# Substitutions in a minibinder against a heavy-metal-associated domain

The target is a heavy-metal-associated domain-containing protein from Candidatus Jettenia sp. AMX1.

Target sequence: MIKVVHDAGFHTSLPDNLAFRIDNLTSISDAERLRQVLDELPGVTTKDIALDTREVAINYYEGWIRFARKIVKTLEDNGFKAHILTDTIIFETEGMVEVEAHDVRAYLLGVFGVCNSDVGVDTSTIKVVFYRGWTTKEKLIKTIEERGNTKVKQDLWY

Starting minibinder: PVPQLLRMTDEVLADPEPPPEMRKSAKFLKRILREGDLTDDEMRAATPKTEELYRDWRRARAARQ

Predicted starting complex, target first:
């Protein structure tokens, strides 16, 4: 019982995932070399390497995420043109006042996986940048509408 | 603090049989500490990470004896 409760539903205690695009990932031998480089990094497990999209997905323990810049550097030093994949959504809203916008930004930055957020009161827009797959637009919309006392009218992905 | 942190990573790497993840951690931490250009957040994270690695390594080594 206690073990099942502690194992189930503790998403925030799991290692972080990262995805990279590798612009020069063109062959199976490149993929094998990439895996070898990743295998030497602390707390990294390679989940998938997709040659057709030139992407790699890894698990990466949460404490090591602060060094993601240095992982990109390591890949670059080994000849890979790598960058971390994020998604950006711009939400158009019915609007909110400055105090509500400040609160919404703070709560969005607390959502697991959100890297950055900007709220444009003048434009009634909210920009959210998050690590691919770490959150969903539904969770972001819920936060925006509850904390901003507003409605999301549409979302534009980048 | 960097000279002391580097000494900790060096002690782990001098062990012929450290737990594999500790070897990887020590190599990575040594590299980023020697390269420098760490942001303030990265430096604040590197210090406790290195200290935790060293403490855990000493515990694991003592258990081998």
């Amino acid at each position: 019982m206690i073990k099942v409760v502690h194992d189930a539903g503790f998403h925030t205690s799991l290692p972080d995932n990262l995805a990279f695009r590798i612009d020069n990932l063109t062959s199976i031998s490149d993929a094998e070399r990439l895996r070898q480089v990743l295998d030497e990094l602390p707390g990294v497990t390679t989940k998938d390497i997709a040659l057709d999209t030139r992407e790699v997905a890894i698990n990466y323990y949460e404490g090591w995420i602060r060094f993601a810049r240095k992982i990109v550097k390591t890949l670059e030093d080994n000849g890979f043109k790598a960058h971390i994949l994020t998604d950006t959504i711009i939400f158009e809203t019915e609007g909110m006042v400055e105090v509500e916008a400040h609160d919404v930004r703070a709560y969005l930055l607390g959502v697991f996986g959100v890297c950055n957020s900007d709220v444009g009161v003048d434009t009634s827009t909210i920009k959210v940048v998050f690590y691919r797959g770490w959150t969903t637009k539904e969770k972001l919309i819920k936060t925006i509408e509850e904390r901003g006392n507003t409605k999301v009218k549409q979302d534009l992905w980048y | 603090p960097v000279p002391q942190l580097l000494r900790m990573t060096d002690e782990v790497l001098a062990d012929p049989e450290p737990p594999p993840e500790m070897r990887k951690s020590a190599k990575f931490l040594k590299r980023i500490l020697r390269e420098g250009d760490l942001t303030d957040d990265e430096m604040r994270a590197a210090t406790p990470k290195t200290e935790e690695l060293y403490r855990d390594w000493r515990r694991a080594r003592a258990a081998r004896q």

All structures and binding outcomes here are computer predictions, not measurements.

## The faces of binder helices 2 and 3

Problem: What does E21D do in helix 2?

Solution: It brings a large predicted loss against the baseline, the best design so far, which begins as the starting sequence. Binder E21 hydrogen-bonds to the backbone of target G43. Aspartate is one carbon shorter and may not reach, but the variant has no reliable pose in which to check.

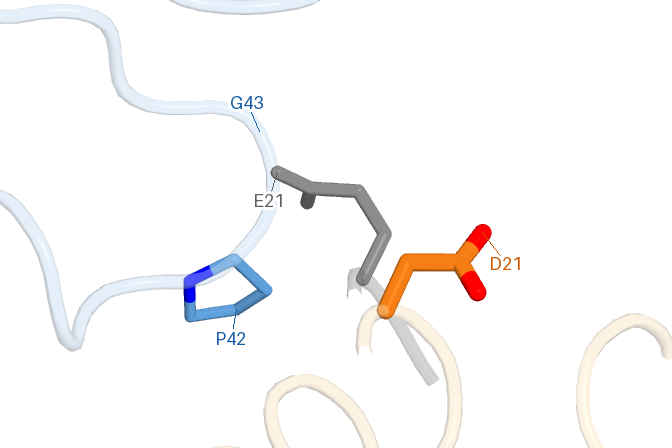
E21D near target P42 and G43, with the old side chain gray, the new one orange and target residues blue. In every panel, a dashed line is a polar contact in that particular model; the text counts only contacts that most of the models share.

Problem: How does A45R/K49F fare in helix 3?

Solution: The predicted loss is large. Binder A45 packs against target R66 and F67; arginine does too, but brings a like charge near R66. Binder position 49 trades target W64 for Y61 while keeping G63, and the pose shifts. Charge repulsion may contribute, though neither substitution is tested alone.

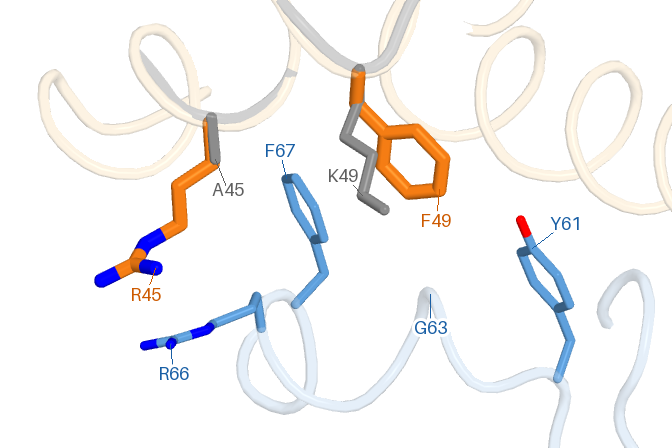
A45R/K49F with target Y61, G63, R66 and F67, the old binder overlaid on the new pose.

Problem: What follows from R31Y in helix 2?

Solution: A large predicted loss follows. Binder R31 only grazes target T74, whereas tyrosine hydrogen-bonds to it and packs against L41, P42 and W64. However, the pose shifts, and binder K24 and S25 lose contacts, which may outweigh the new ones.

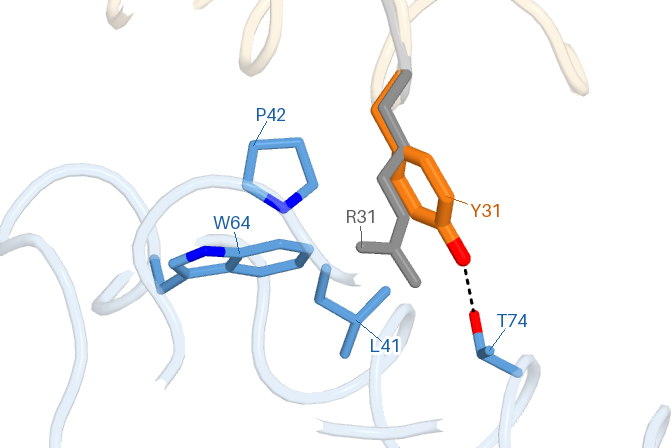
R31Y with target L41, P42, W64 and T74, the old binder overlaid on the new pose.

Problem: What about K24E/E42N, one substitution in each helix?

Solution: The pair gives a large predicted loss and no dependable pose. In the baseline, binder K24 hydrogen-bonds to the backbone of target D39 and packs against E40, L41 and P42, while binder E42 forms a salt bridge with target R69. Either placing an acid beside acids or removing the bridge could be costly.

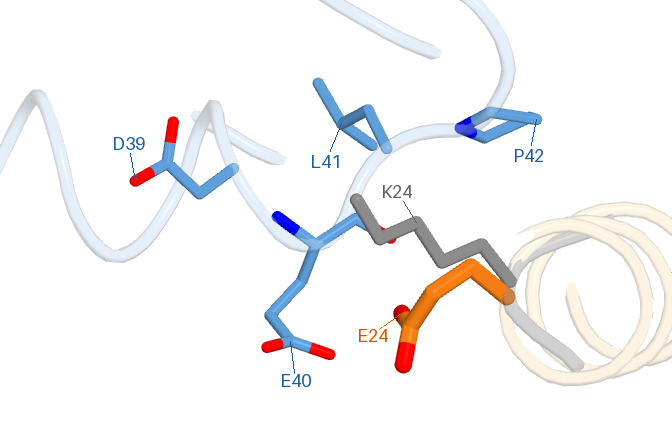
K24E overlaid on the earlier pose, beside target D39, E40, L41 and P42.

Problem: How does R31T/A45L compare with the baseline?

Solution: It is a predicted loss. Binder T31 has no lasting target contact, where arginine brushed T74. Binder L45 packs against target R66 and F67 just as alanine did, so its bulk finds no new partner. These small differences do not show which substitution is responsible.

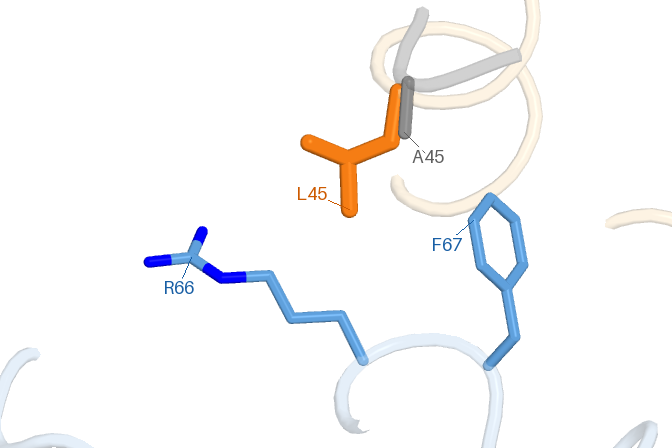
A45L beside target R66 and F67.

## The connecting loop and helix 2

Problem: What happens with D37E in the loop between these helices?

Solution: The step ends in a large predicted loss, with the pose uncertain. Binder D37 forms a salt bridge with target K70, and its backbone hydrogen-bonds to R69. Glutamate keeps the charge, so side-chain length or an effect on loop shape probably matters.

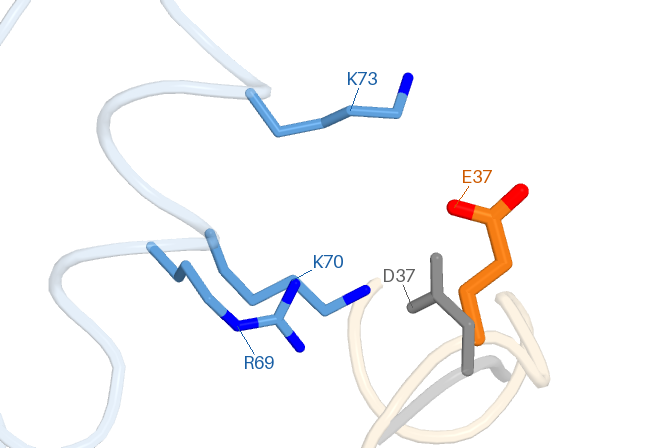
D37E overlaid on the earlier pose, near target R69, K70 and K73.

Problem: What is the effect of F28I, midway along helix 2?

Solution: The result is a large predicted loss. Binder F28 lies against target L41, P42, W64, F67 and K70, at the heart of the interface. Isoleucine is also hydrophobic, but it is shorter and branches near the backbone, so it may not span this patch. No trustworthy pose emerges.

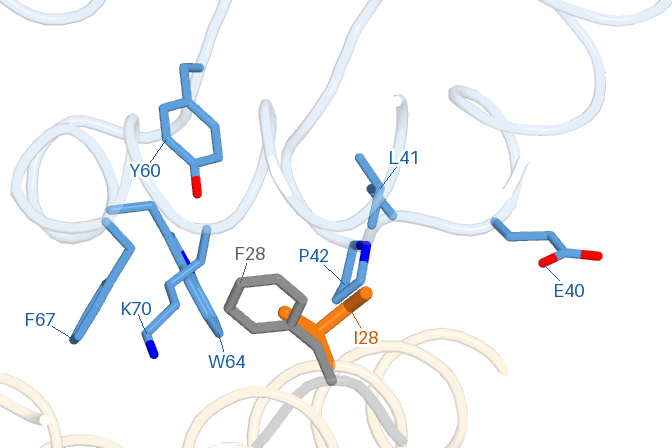
F28I among target E40, L41, P42, Y60, W64, F67 and K70.

Problem: What does K24I do, one turn earlier?

Solution: It yields a predicted gain and becomes the baseline. Lysine's contacts with target D39 through P42 give way to isoleucine packing on Y61, a natural pairing of a nonpolar side chain with an aromatic ring.

The pose shifts too. Binder S25 leaves target W64 to pack against and hydrogen-bond with Y61, and binder F28 now rests on target Y61, G63, W64 and F67. Binder R31 packs against target L41 and P42 and hydrogen-bonds to T74. The benefit probably comes from this whole arrangement, since the A45R/K49F and R31Y variants also reach Y61.

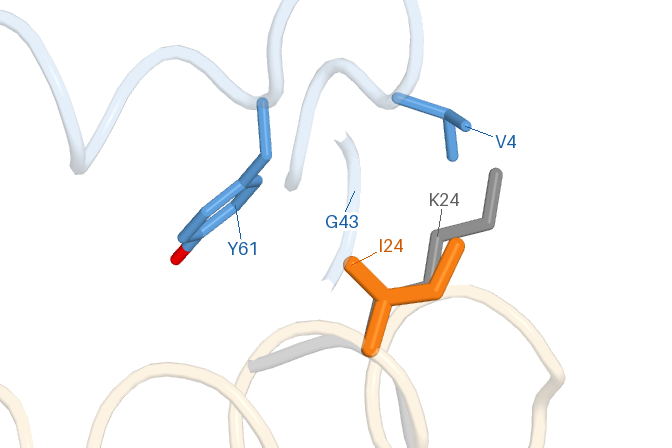
K24I with target V4, G43 and Y61, the old binder overlaid on the new pose.

Problem: With I24 in place, how does M22L/F28V fare?

Solution: It shows a large predicted loss and no reliable pose. Binder M22 has no stable target contact, while F28 covers the patch around target W64. Valine, short and branched like isoleucine, is the likelier cause, although M22L is not tested separately.

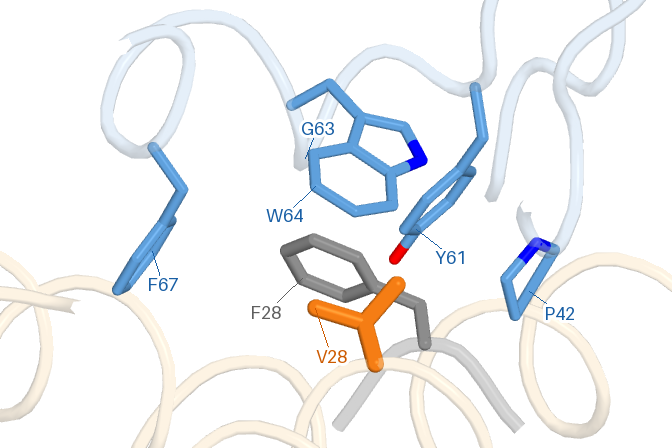
F28V overlaid on the earlier pose, with target P42, Y61, G63, W64 and F67.

Problem: What does E21D do on this baseline?

Solution: Again the predicted loss is large, and the pose is unresolved. Binder E21 now has no persistent target contact, so losing the G43 hydrogen bond cannot explain both results. Aspartate's lower preference for helices could fit both.

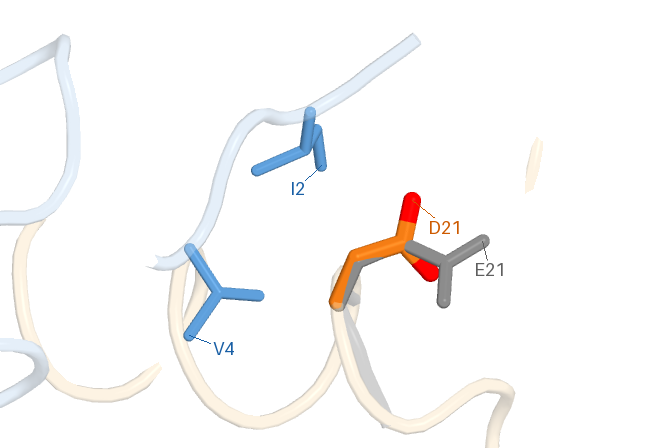
E21D overlaid on the earlier pose, near target I2 and V4.

## The binder's N-terminus and the contact patch

Problem: What comes of P1S at the N-terminus?

Solution: A predicted loss comes of it. Neither proline nor serine holds a contact with the target, so the contacts offer no explanation.

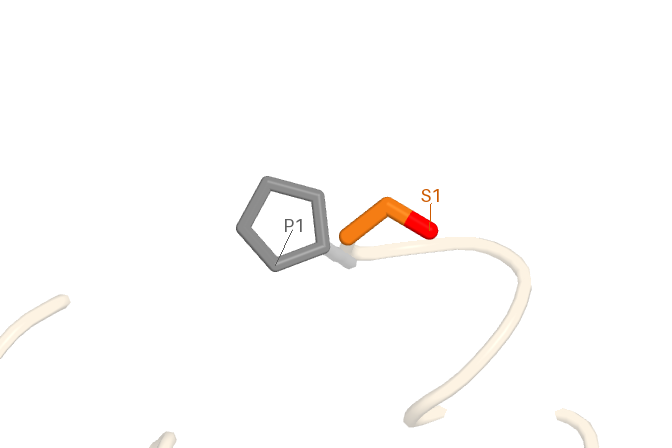
P1S, with no target residue close enough to draw.

Problem: How does S25F/L38Q, in helix 2 and the loop, turn out?

Solution: It causes a large predicted loss, leaving no credible pose. Phenylalanine cannot make binder S25's hydrogen bond to target Y61 and may crowd that ring. Glutamine puts a polar group where binder L38 packs against target F67. Either could be responsible.

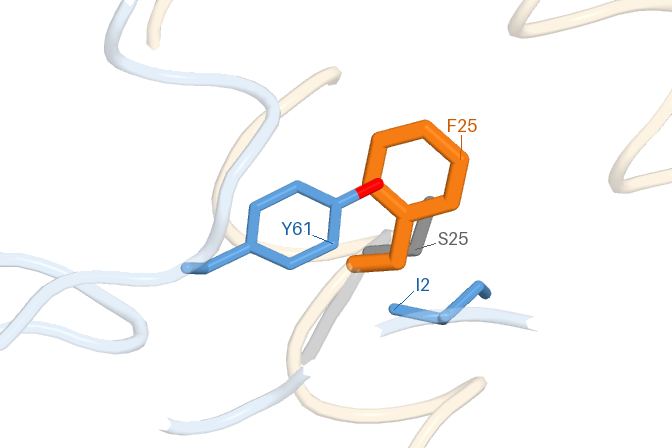
S25F overlaid on the earlier pose, beside target I2 and Y61.

Problem: What does R31F do in helix 2?

Solution: The outcome is a predicted loss. Phenylalanine keeps arginine's packing on target L41 and P42 and adds W64, but cannot hydrogen-bond to T74. That bond is unlikely to be the whole story, because tyrosine makes it on the earlier baseline and also loses.

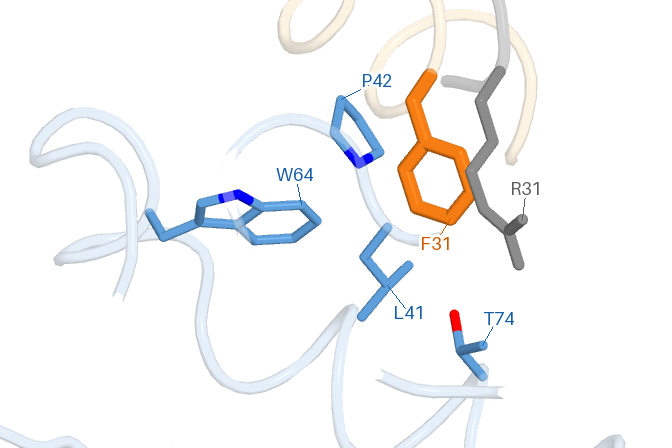
R31F with target L41, P42, W64 and T74.

Problem: And A46S in helix 3?

Solution: This step produces a large predicted loss, with no convincing pose. Binder A46 makes only light contact with target F67, which hardly explains the size of the effect. Serine may weaken the helix or place a hydroxyl in nonpolar surroundings.

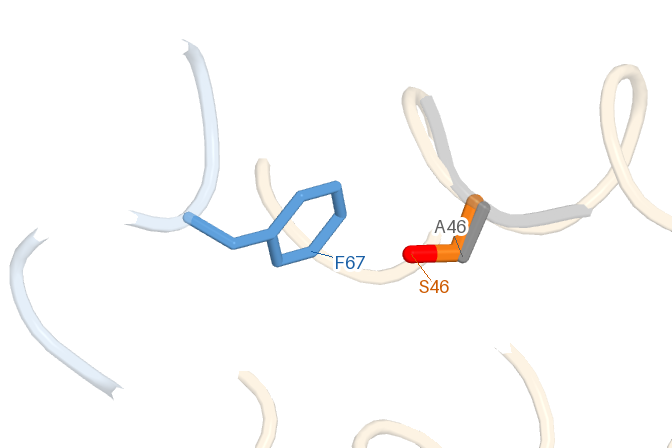
A46S overlaid on the earlier pose, beside target F67.

Problem: How does R31I compare with the baseline?

Solution: It registers a large predicted loss. Of arginine's target partners, L41, P42 and T74, isoleucine keeps only P42. Binder G36 also loses its backbone hydrogen bond to target K70, while binder D37 gains a salt bridge there. Arginine's long, flexible chain and charged tip seem to suit this edge better than rings or short branched side chains.

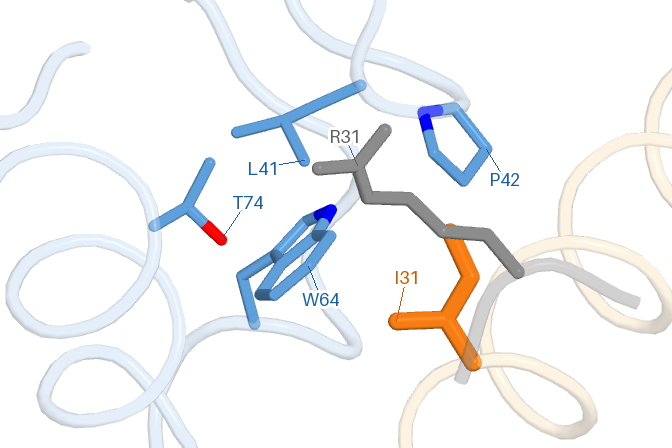
R31I with target L41, P42, W64 and T74.

## Around target G63, F67 and K70

Problem: What is the effect of G36R in the loop?

Solution: The predicted loss is large. Binder G36's backbone hydrogen-bonds to target K70, whereas arginine holds no contact. Binder D37 and E42 gain salt bridges to target K70, but D37 loses its backbone bond to target R69. Glycine may permit a turn that presents both backbone bonds.

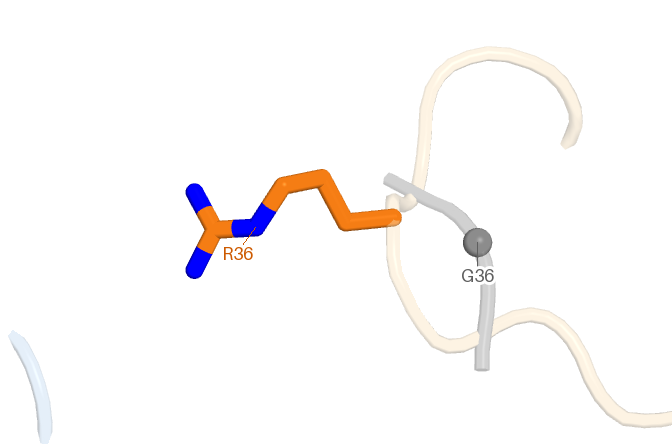
G36R, with no target residue close enough to draw.

Problem: What happens with P48E/K49M in helix 3?

Solution: The pair earns a predicted gain and joins I24 in the baseline. Binder P48 has no lasting contact, and glutamate just brushes target R66. Binder K49 grazes target Y61, whereas methionine packs on G63. Binder I32 and A45 also gain packing on target K70 and R66, respectively. Removing proline may steady the helix, and nonpolar methionine may suit the exposed glycine surface, but the credit cannot be divided.

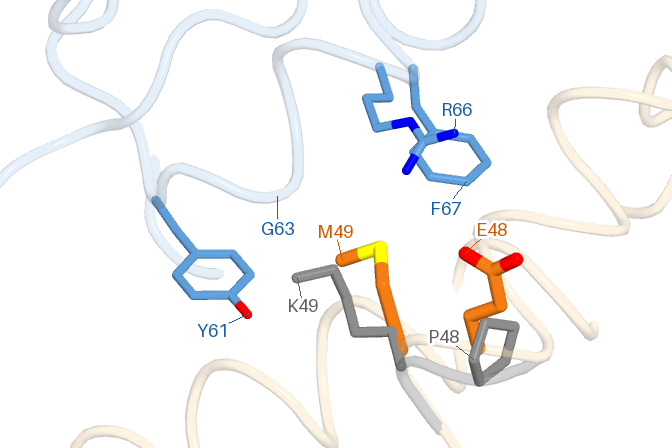
P48E/K49M with target Y61, G63, R66 and F67.

Problem: What follows from E35W at the end of helix 2?

Solution: It leads to a large predicted loss. Binder E35's salt bridge with target K70 is replaced by packing on W64 and K70. Binder R31 and L38 lose their packing on target L41 and F67, respectively. The charge pair appears more useful here than a bulky ring.

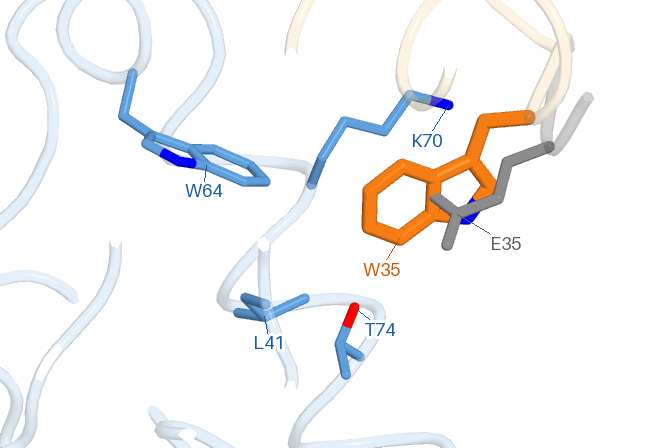
E35W with target L41, W64, K70 and T74.

Problem: What does F28M do in helix 2?

Solution: It gives a predicted gain and is carried forward. Methionine keeps phenylalanine's target partners: Y61, G63, W64 and F67. Binder M49 now reaches target F67, while binder L38 leaves it and binder R31 leaves target P42. A long, unbranched side chain may mold to this aromatic patch in a way that isoleucine and valine cannot.

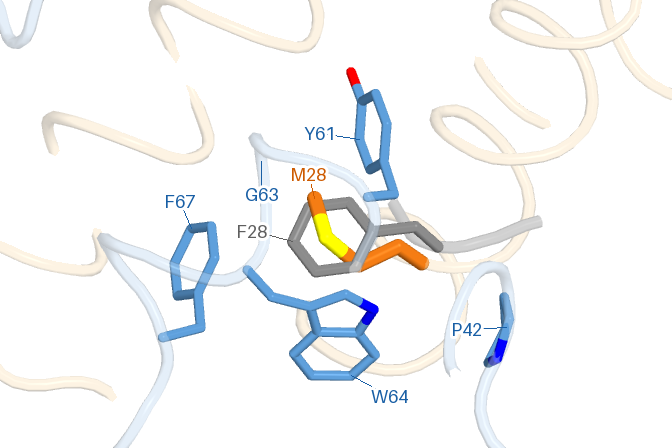
F28M with target P42, Y61, G63, W64 and F67.

## What the target wants from a binder

The best design carries K24I/F28M/P48E/K49M. It shows a large predicted gain over the start, with a confidently modelled interface.

Final sequence: PVPQLLRMTDEVLADPEPPPEMRISAKMLKRILREGDLTDDEMRAATEMTEELYRDWRRARAARQ

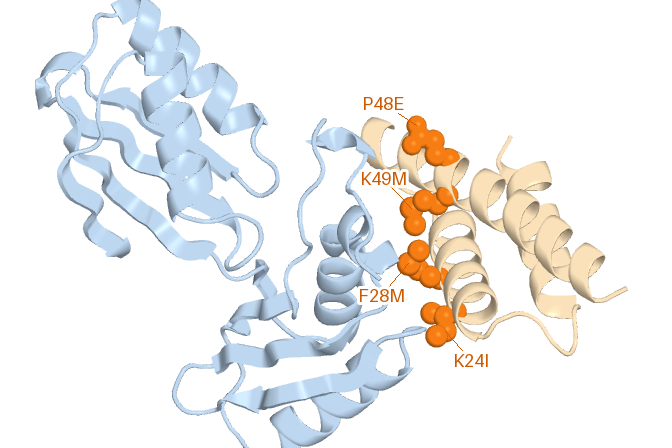
The final complex, with the target pale blue, the binder pale orange and side chains that differ from the start as orange spheres.

The predictions favor nonpolar cover for target Y61, G63, W64 and F67. On the binder, that means isoleucine at 24 and a long, flexible methionine at 28, supported by I32 and small alanines at 45 and 46. Binder S25 adds a hydrogen bond to target Y61. M49 is favored together with E48, although that glutamate ends up near the like charge of target D7.

At the rim, the predictions favor acids at binder 35 and 42, paired with target K70 and R69, respectively. Binder G36 and D37 anchor the same two residues through their backbones. Arginine remains the preferred choice at binder 31, beside target L41, and glutamate at binder 21.

They disfavor short branched side chains at binder 28, rings at 31 or 35, and replacing G36. Even the conservative E21D, D37E and A46S bring large predicted losses. New contacts alone are a poor guide, since several variants that add them give up others and fall behind.